Client: How does a small protein grip a site that mixes beta strands, oily and aromatic helix side chains, and a polar, positively charged loop? The target is a C-type lectin domain of human lymphocyte antigen 75.

Its sequence: FQNCCYNFIITKNRHMATTQDEVHTKCQKLNPKSHILSIRDEKENNFVLEQLLYFNYMASWVMLGITYRNKSLMWFDKTPLSYTHWRAGRPTIKNEKFLAGLSTDGFWDIQTFKVIEEAVYFHQ

The starting minibinder, 69 residues long: SRSEFKKAYREFFDALEKEGIPLDDVTISIRAPLKAGPMTMDVDASKFKPSPELIEALEKFERAFEEAQ

Computed backbone of the complex, before any changes:
């Protein structure tokens, strides 16, 4: 986080849900050292929110690399969710097919609509 | 200005639609450094050969981004 740059990939007017694997693949095409976004603390959450709000007319949702394995949530790199910022009543995970993201109010939510917004890259 | 950037963004996507270019073929990446420094924007249109009209719309969009910072 401290010395990394974030890349926002923004697409508009997609009508299909995007999976975490698809976003990760797109991230790696642009930069092989990148991966789908993870947020590890409040400072990082606020930074990502500030970027989302700056570009709000182009996107209203940032994909998070949260996966569901063995009834447990983890980041795409299989590390635990030590910091979370879920909207009240979330997460409501019923299976492995879900879209987790950060919305314009800074809270994490589960998306049930077909919203196509690309994830922010995290550089190593 | 931001209003000019928003207008240029809309006009670029309108131009893509007018030429029948799938929106999935275009990727906009904005790099935001953590430390002080300008944001940079890259528009990947490598999946097609842009027309002169589309090149002009893209250049206006890119210029508006720089001016909005």

Consultant: It has to cover nonpolar surface while giving partners to the polar groups it takes out of water. Every structure and binding outcome here comes from computation, with nothing measured. Each step makes replacements in the reference, meaning the best binder so far.

Client: What does R2N do, in the binder's first helix?

Consultant: R2 has no contacts to assign, because the starting design has no reliable placement on the target. Predicted binding is essentially unchanged. The variant cannot be placed either, and the start remains the reference.

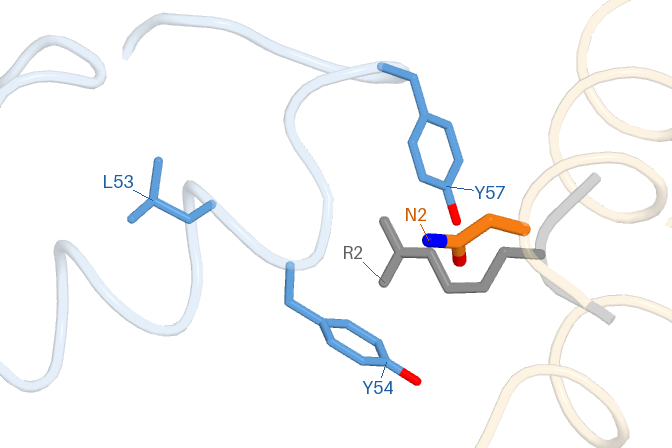
R2N with target L53, Y54 and Y57; close-ups show the old side chain in gray, the new one in orange and target residues in blue. Dashes in these pictures mark polar contacts in a single prediction; only those that persist from model to model count as bonds in the text.

Client: And A32I in the first strand, with A68L in the second helix?

Consultant: Neither alanine has a defined partner. Predicted binding is greatly improved, and this becomes the reference. Binder I32 forms a backbone hydrogen bond with target Y6 and rests against target F8 and Q51, while binder L68 only grazes target Y54. Isoleucine favors strands and offers more nonpolar surface, so it plausibly anchors a strand pairing, though the two replacements are not separated.

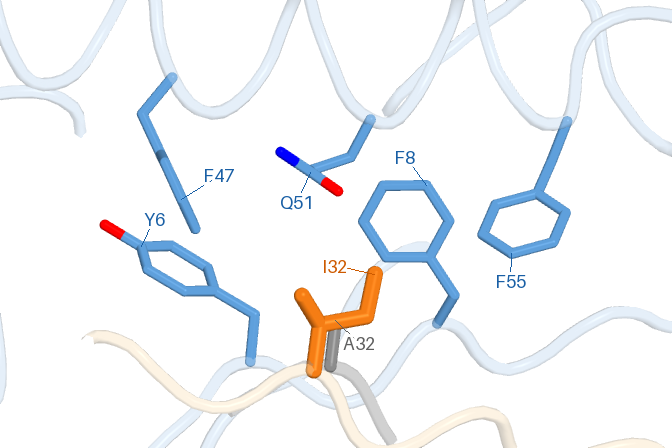
A32I with target Y6, F8, F47, Q51 and F55.

Client: What about F13D in the first helix and D24Y in a loop?

Consultant: Binder F13 lies against target K12, and binder D24 against target N13. The pair leaves predicted binding about the same and is not kept. The new aspartate makes salt bridges with target K12 and R14 but sits near the like charge of target E117. The tyrosine touches target N13 and M16. Repulsion and the cost of shedding water may offset the gains.

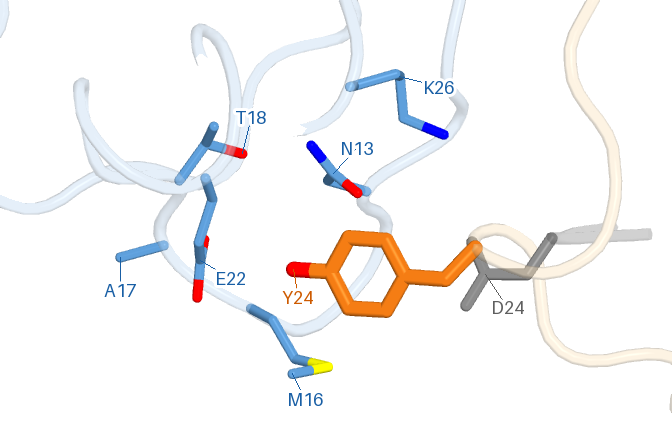
D24Y with nearby target residues, including N13 and M16.

Client: How does S29T fare in the strand?

Consultant: The serine only brushes target F8 and I9. Predicted binding is slightly improved, so threonine is carried forward. It contacts target N7, while binder I28 gains target I10 and binder Y9 gains target Y57. Its branched side chain may steady the strand.

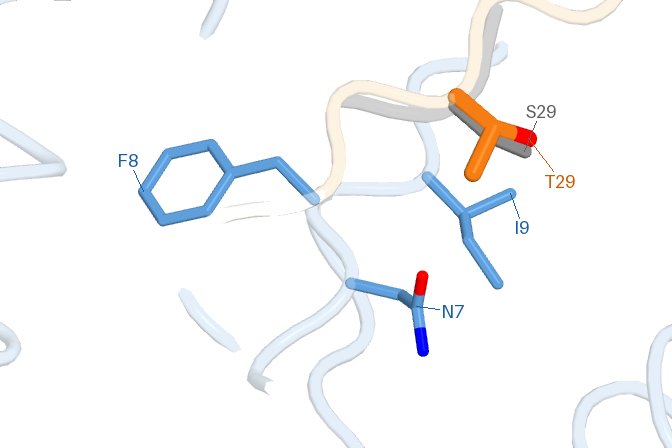
S29T with target N7, F8 and I9.

Client: Suppose T29V and I30V come together?

Consultant: Binder T29 touches target N7. Binder I30 pairs its backbone with target F8 and leans on target F55 and M58. Here predicted binding is reduced, and the reference stands. Binder V29 touches target N7 and L30, but binder V30, though still paired, no longer reaches target M58. The shorter side chain may leave a gap, although losing the threonine hydroxyl could also matter.

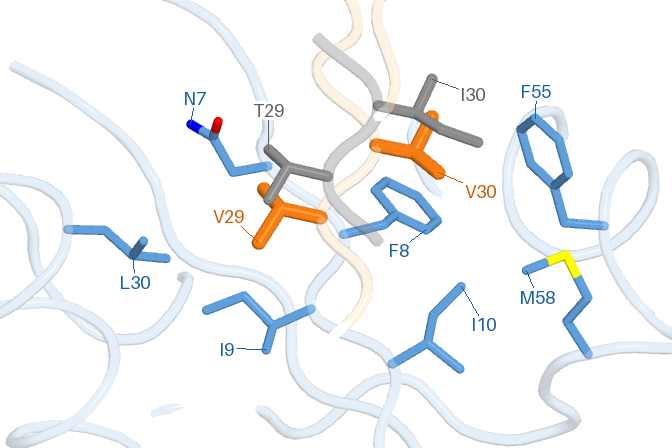
T29V and I30V with target N7, F8, L30, F55 and M58.

Client: What happens with L23E in the loop, plus I32V?

Consultant: Binder L23 rests on target K12, and binder I32 on target F8 and Q51. Predicted binding is reduced, so both are dropped. The glutamate touches target K12 without a salt bridge, and binder F13 loses that lysine. The valine keeps the backbone bond and meets target F47 and Q51. Leucine may suit the lysine's hydrocarbon stem better, but this step cannot apportion the loss.

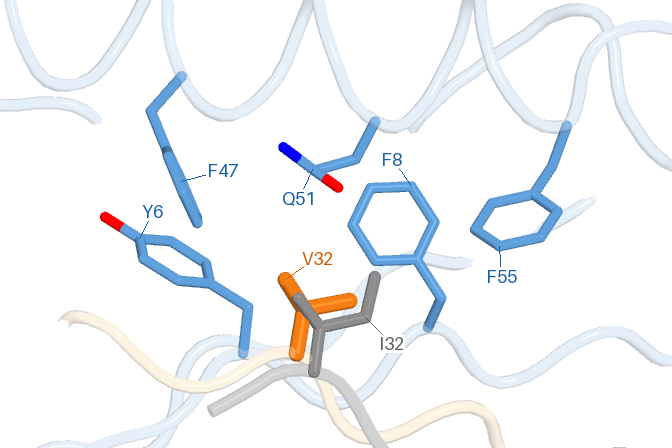
I32V with target Y6, F8, F47, Q51 and F55.

Client: And R31N alone, in the strand?

Consultant: The arginine lies against target C5 and hydrogen-bonds to target N7. Replacing it reduces predicted binding, so it stays. Asparagine retains the first contact but loses the hydrogen bond, and the backbone bond between binder L34 and target C4 also disappears. The longer side chain may help hold that end of the pairing.

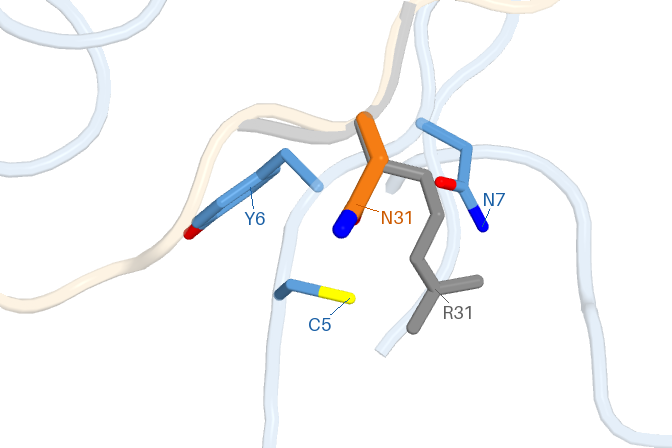
R31N with target C5, Y6 and N7.

Client: What of R2K with I32V?

Consultant: Binder R2 now contacts target Y54 and hydrogen-bonds to its backbone, while binder I32 touches target F8 and Q51. Predicted binding is effectively unchanged, and neither is adopted. Lysine keeps the contact without the hydrogen bond. Valine keeps its predecessor's partners and adds target F47. Its apparent tolerance here points toward L23E as the earlier liability.

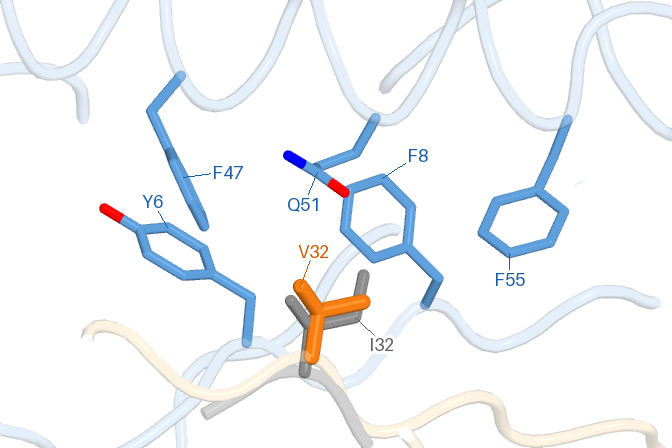
I32V among target Y6, F8, F47, Q51 and F55.

Client: How about D24E and D25L in the loop?

Consultant: Binder D24 skims target K12 and N13, and binder D25 has no consistent partner. There is a slight improvement in predicted binding, and both enter the reference. The glutamate settles against target N13, while the leucine makes no lasting contact. Extra reach or an altered loop shape might help, but the contacts explain little.

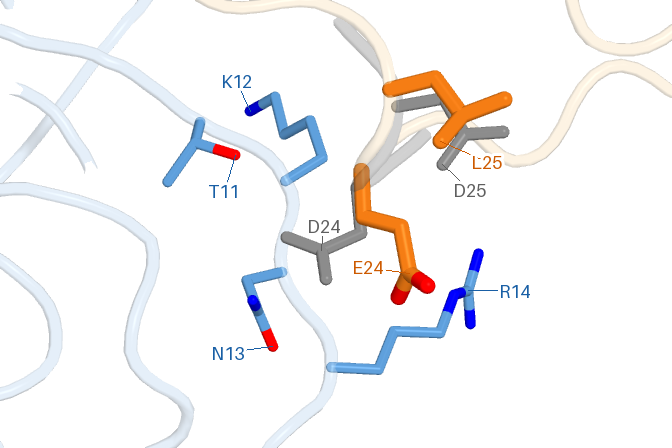
D24E and D25L with target T11, K12, N13 and R14.

Client: What follows from K6E in the first helix and A36P in a loop?

Consultant: Binder K6 lies along target Y57, and binder A36 has no regular contact. With predicted binding about unchanged, the reference holds. Glutamate still touches target Y57, and proline finds no partner. The tyrosine contact may depend more on the side chain's stem than on its charge.

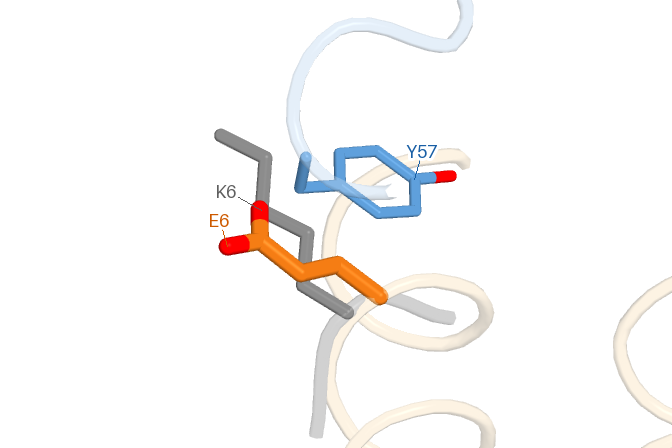
K6E with target Y57.

Client: And F13Y together with I32V?

Consultant: Binder F13 touches target K12, and in this reference binder I32 meets target F8, F47 and Q51. Predicted binding shows no real change, so neither is retained. Both new residues keep those partners, suggesting room for an added hydroxyl at one position and a smaller branched side chain at the other.

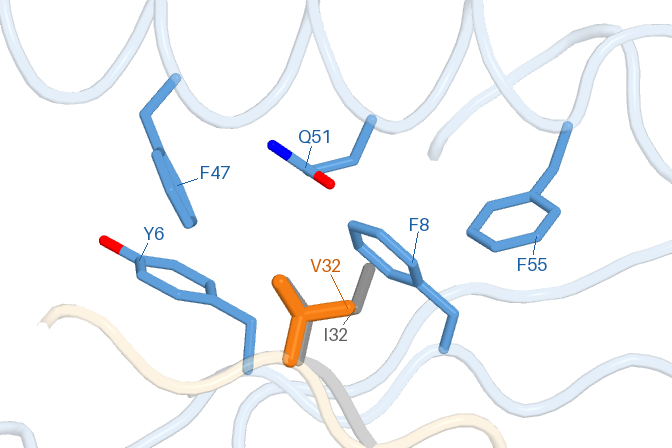
I32V beside target Y6, F8, F47, Q51 and F55.

Client: What does R2N do alongside R10F, also in the first helix?

Consultant: Binder R2 holds target Y54 by packing and a hydrogen bond to its backbone, while binder R10 has no stable partner. Predicted binding is improved, making this the reference. Asparagine preserves both interactions and adds packing and a hydrogen bond with target Y57, which the phenylalanine also contacts. Enclosing that tyrosine probably helps, but neither replacement earns sole credit. R2N alone appears only in a binder with no settled position, which says little about its role here.

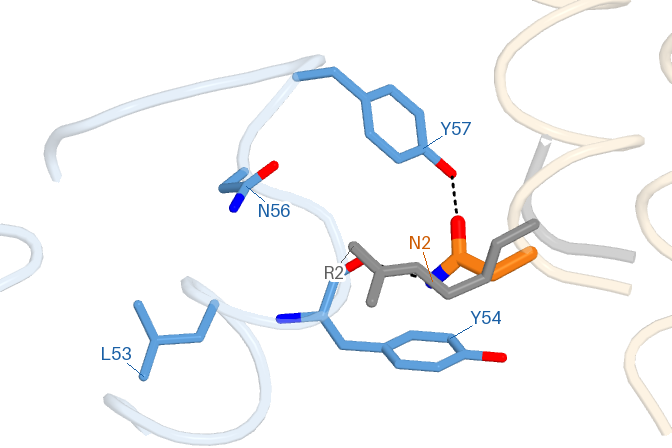
R2N with target L53, Y54, N56 and Y57.

Client: How do N2V and the strand replacement I28W fare?

Consultant: Binder N2 engages target Y54 and Y57. Binder I28 pairs its backbone with target I10 and nestles against target I10 and M58. Predicted binding is greatly reduced, and the pair is discarded. The binder no longer has a dependable placement, so there are no new contacts to read. Lost hydrogen bonds, tryptophan's bulk or both could be responsible.

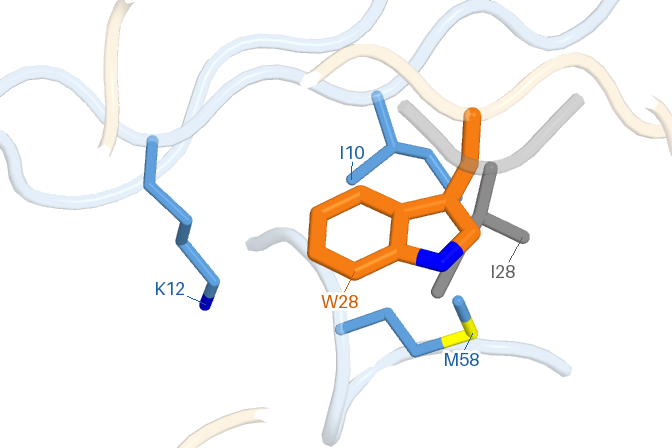
I28W with target I10, K12 and M58.

Client: What if I28W comes with I32T instead?

Consultant: Binder I28 starts on target I10 and M58, and binder I32 on target F47 and Q51. Again predicted binding is sharply reduced, and the isoleucines stay. Tryptophan keeps the old partners and adds target K12, which binder L23 loses. Threonine hydrogen-bonds to target Q51 but gives up target F47. Crowding at one position and polarity at the other are both plausible costs.

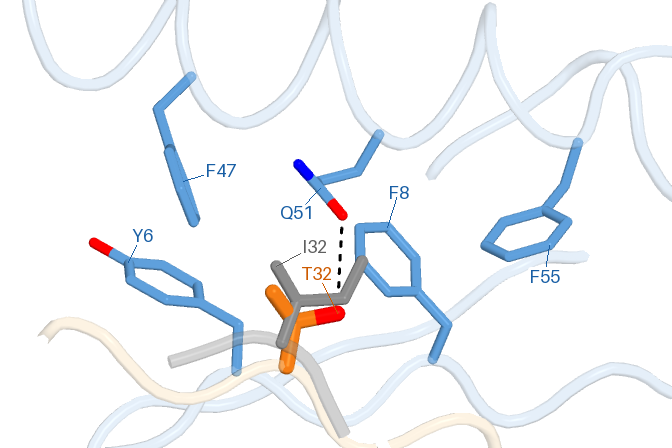
I32T with target Y6, F8, F47, Q51 and F55.

Client: And F5V in the first helix, with I28M?

Consultant: Binder F5 spans target F55, Y57 and M58, while binder I28 touches target I10 and M58. The reduction in predicted binding is large, and neither is kept. Valine scarcely reaches target Y57 and M58. Methionine retains the isoleucine's partners, but binder L34 loses target C4 and Y6. Removing the ring likely leaves a hollow, and flexible methionine may also loosen the strand.

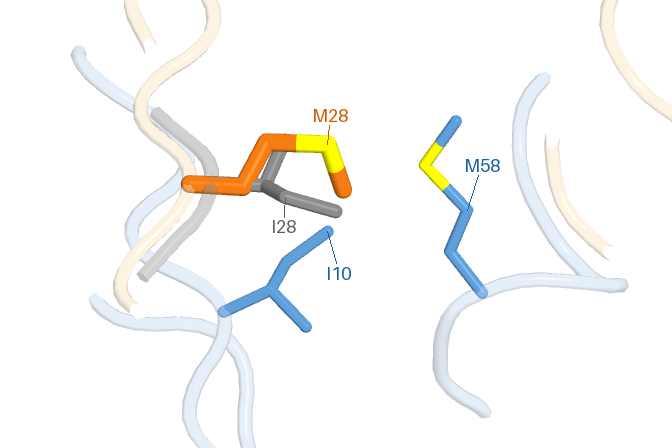
I28M with target I10 and M58.

Client: Which design is best overall?

Consultant: The reference carrying R2N, R10F, D24E, D25L, S29T, A32I and A68L. Its predicted binding is greatly improved over the start, and its interface is modelled with confidence.

Its sequence: SNSEFKKAYFEFFDALEKEGIPLELVTITIRIPLKAGPMTMDVDASKFKPSPELIEALEKFERAFEELQ

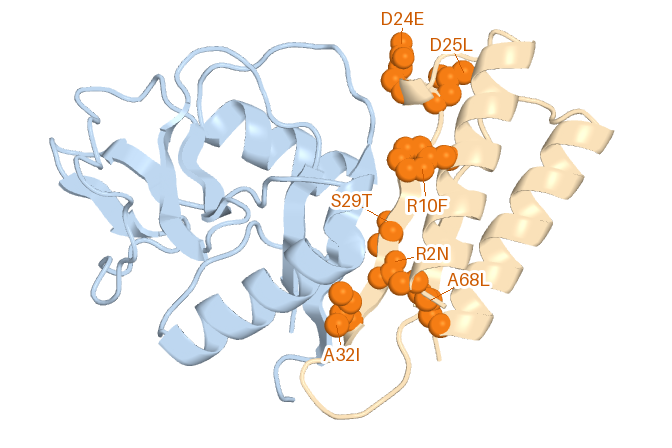
The final complex, with the target pale blue, the binder pale orange and side chains that differ from the start as orange spheres.

Client: So what does this target want from a binder?

Consultant: The predictions favor a paired strand, with binder I28, I30, I32 and L34 bonding backbone to backbone with target I10, F8, Y6 and C4, respectively. Binder positions 28, 30 and 32 suit branched nonpolar side chains, preferably isoleucine, though valine seems tolerable at 32. Between them, threonine is favored at 29 and arginine at 31.

From the binder's helix, aromatic F5, Y9 and F10 and hydrogen-bonding N2 gather around target Y57, with F5 also covering target F55 and M58. Binder F13 and L23 flank target K12, where variants offering acidic partners show no predicted gain.

The predictions argue against shortening binder R31. More tentatively, since these replacements come in pairs, they discourage shrinking binder F5 or I30, placing tryptophan or methionine at 28, and making 23 or 32 polar.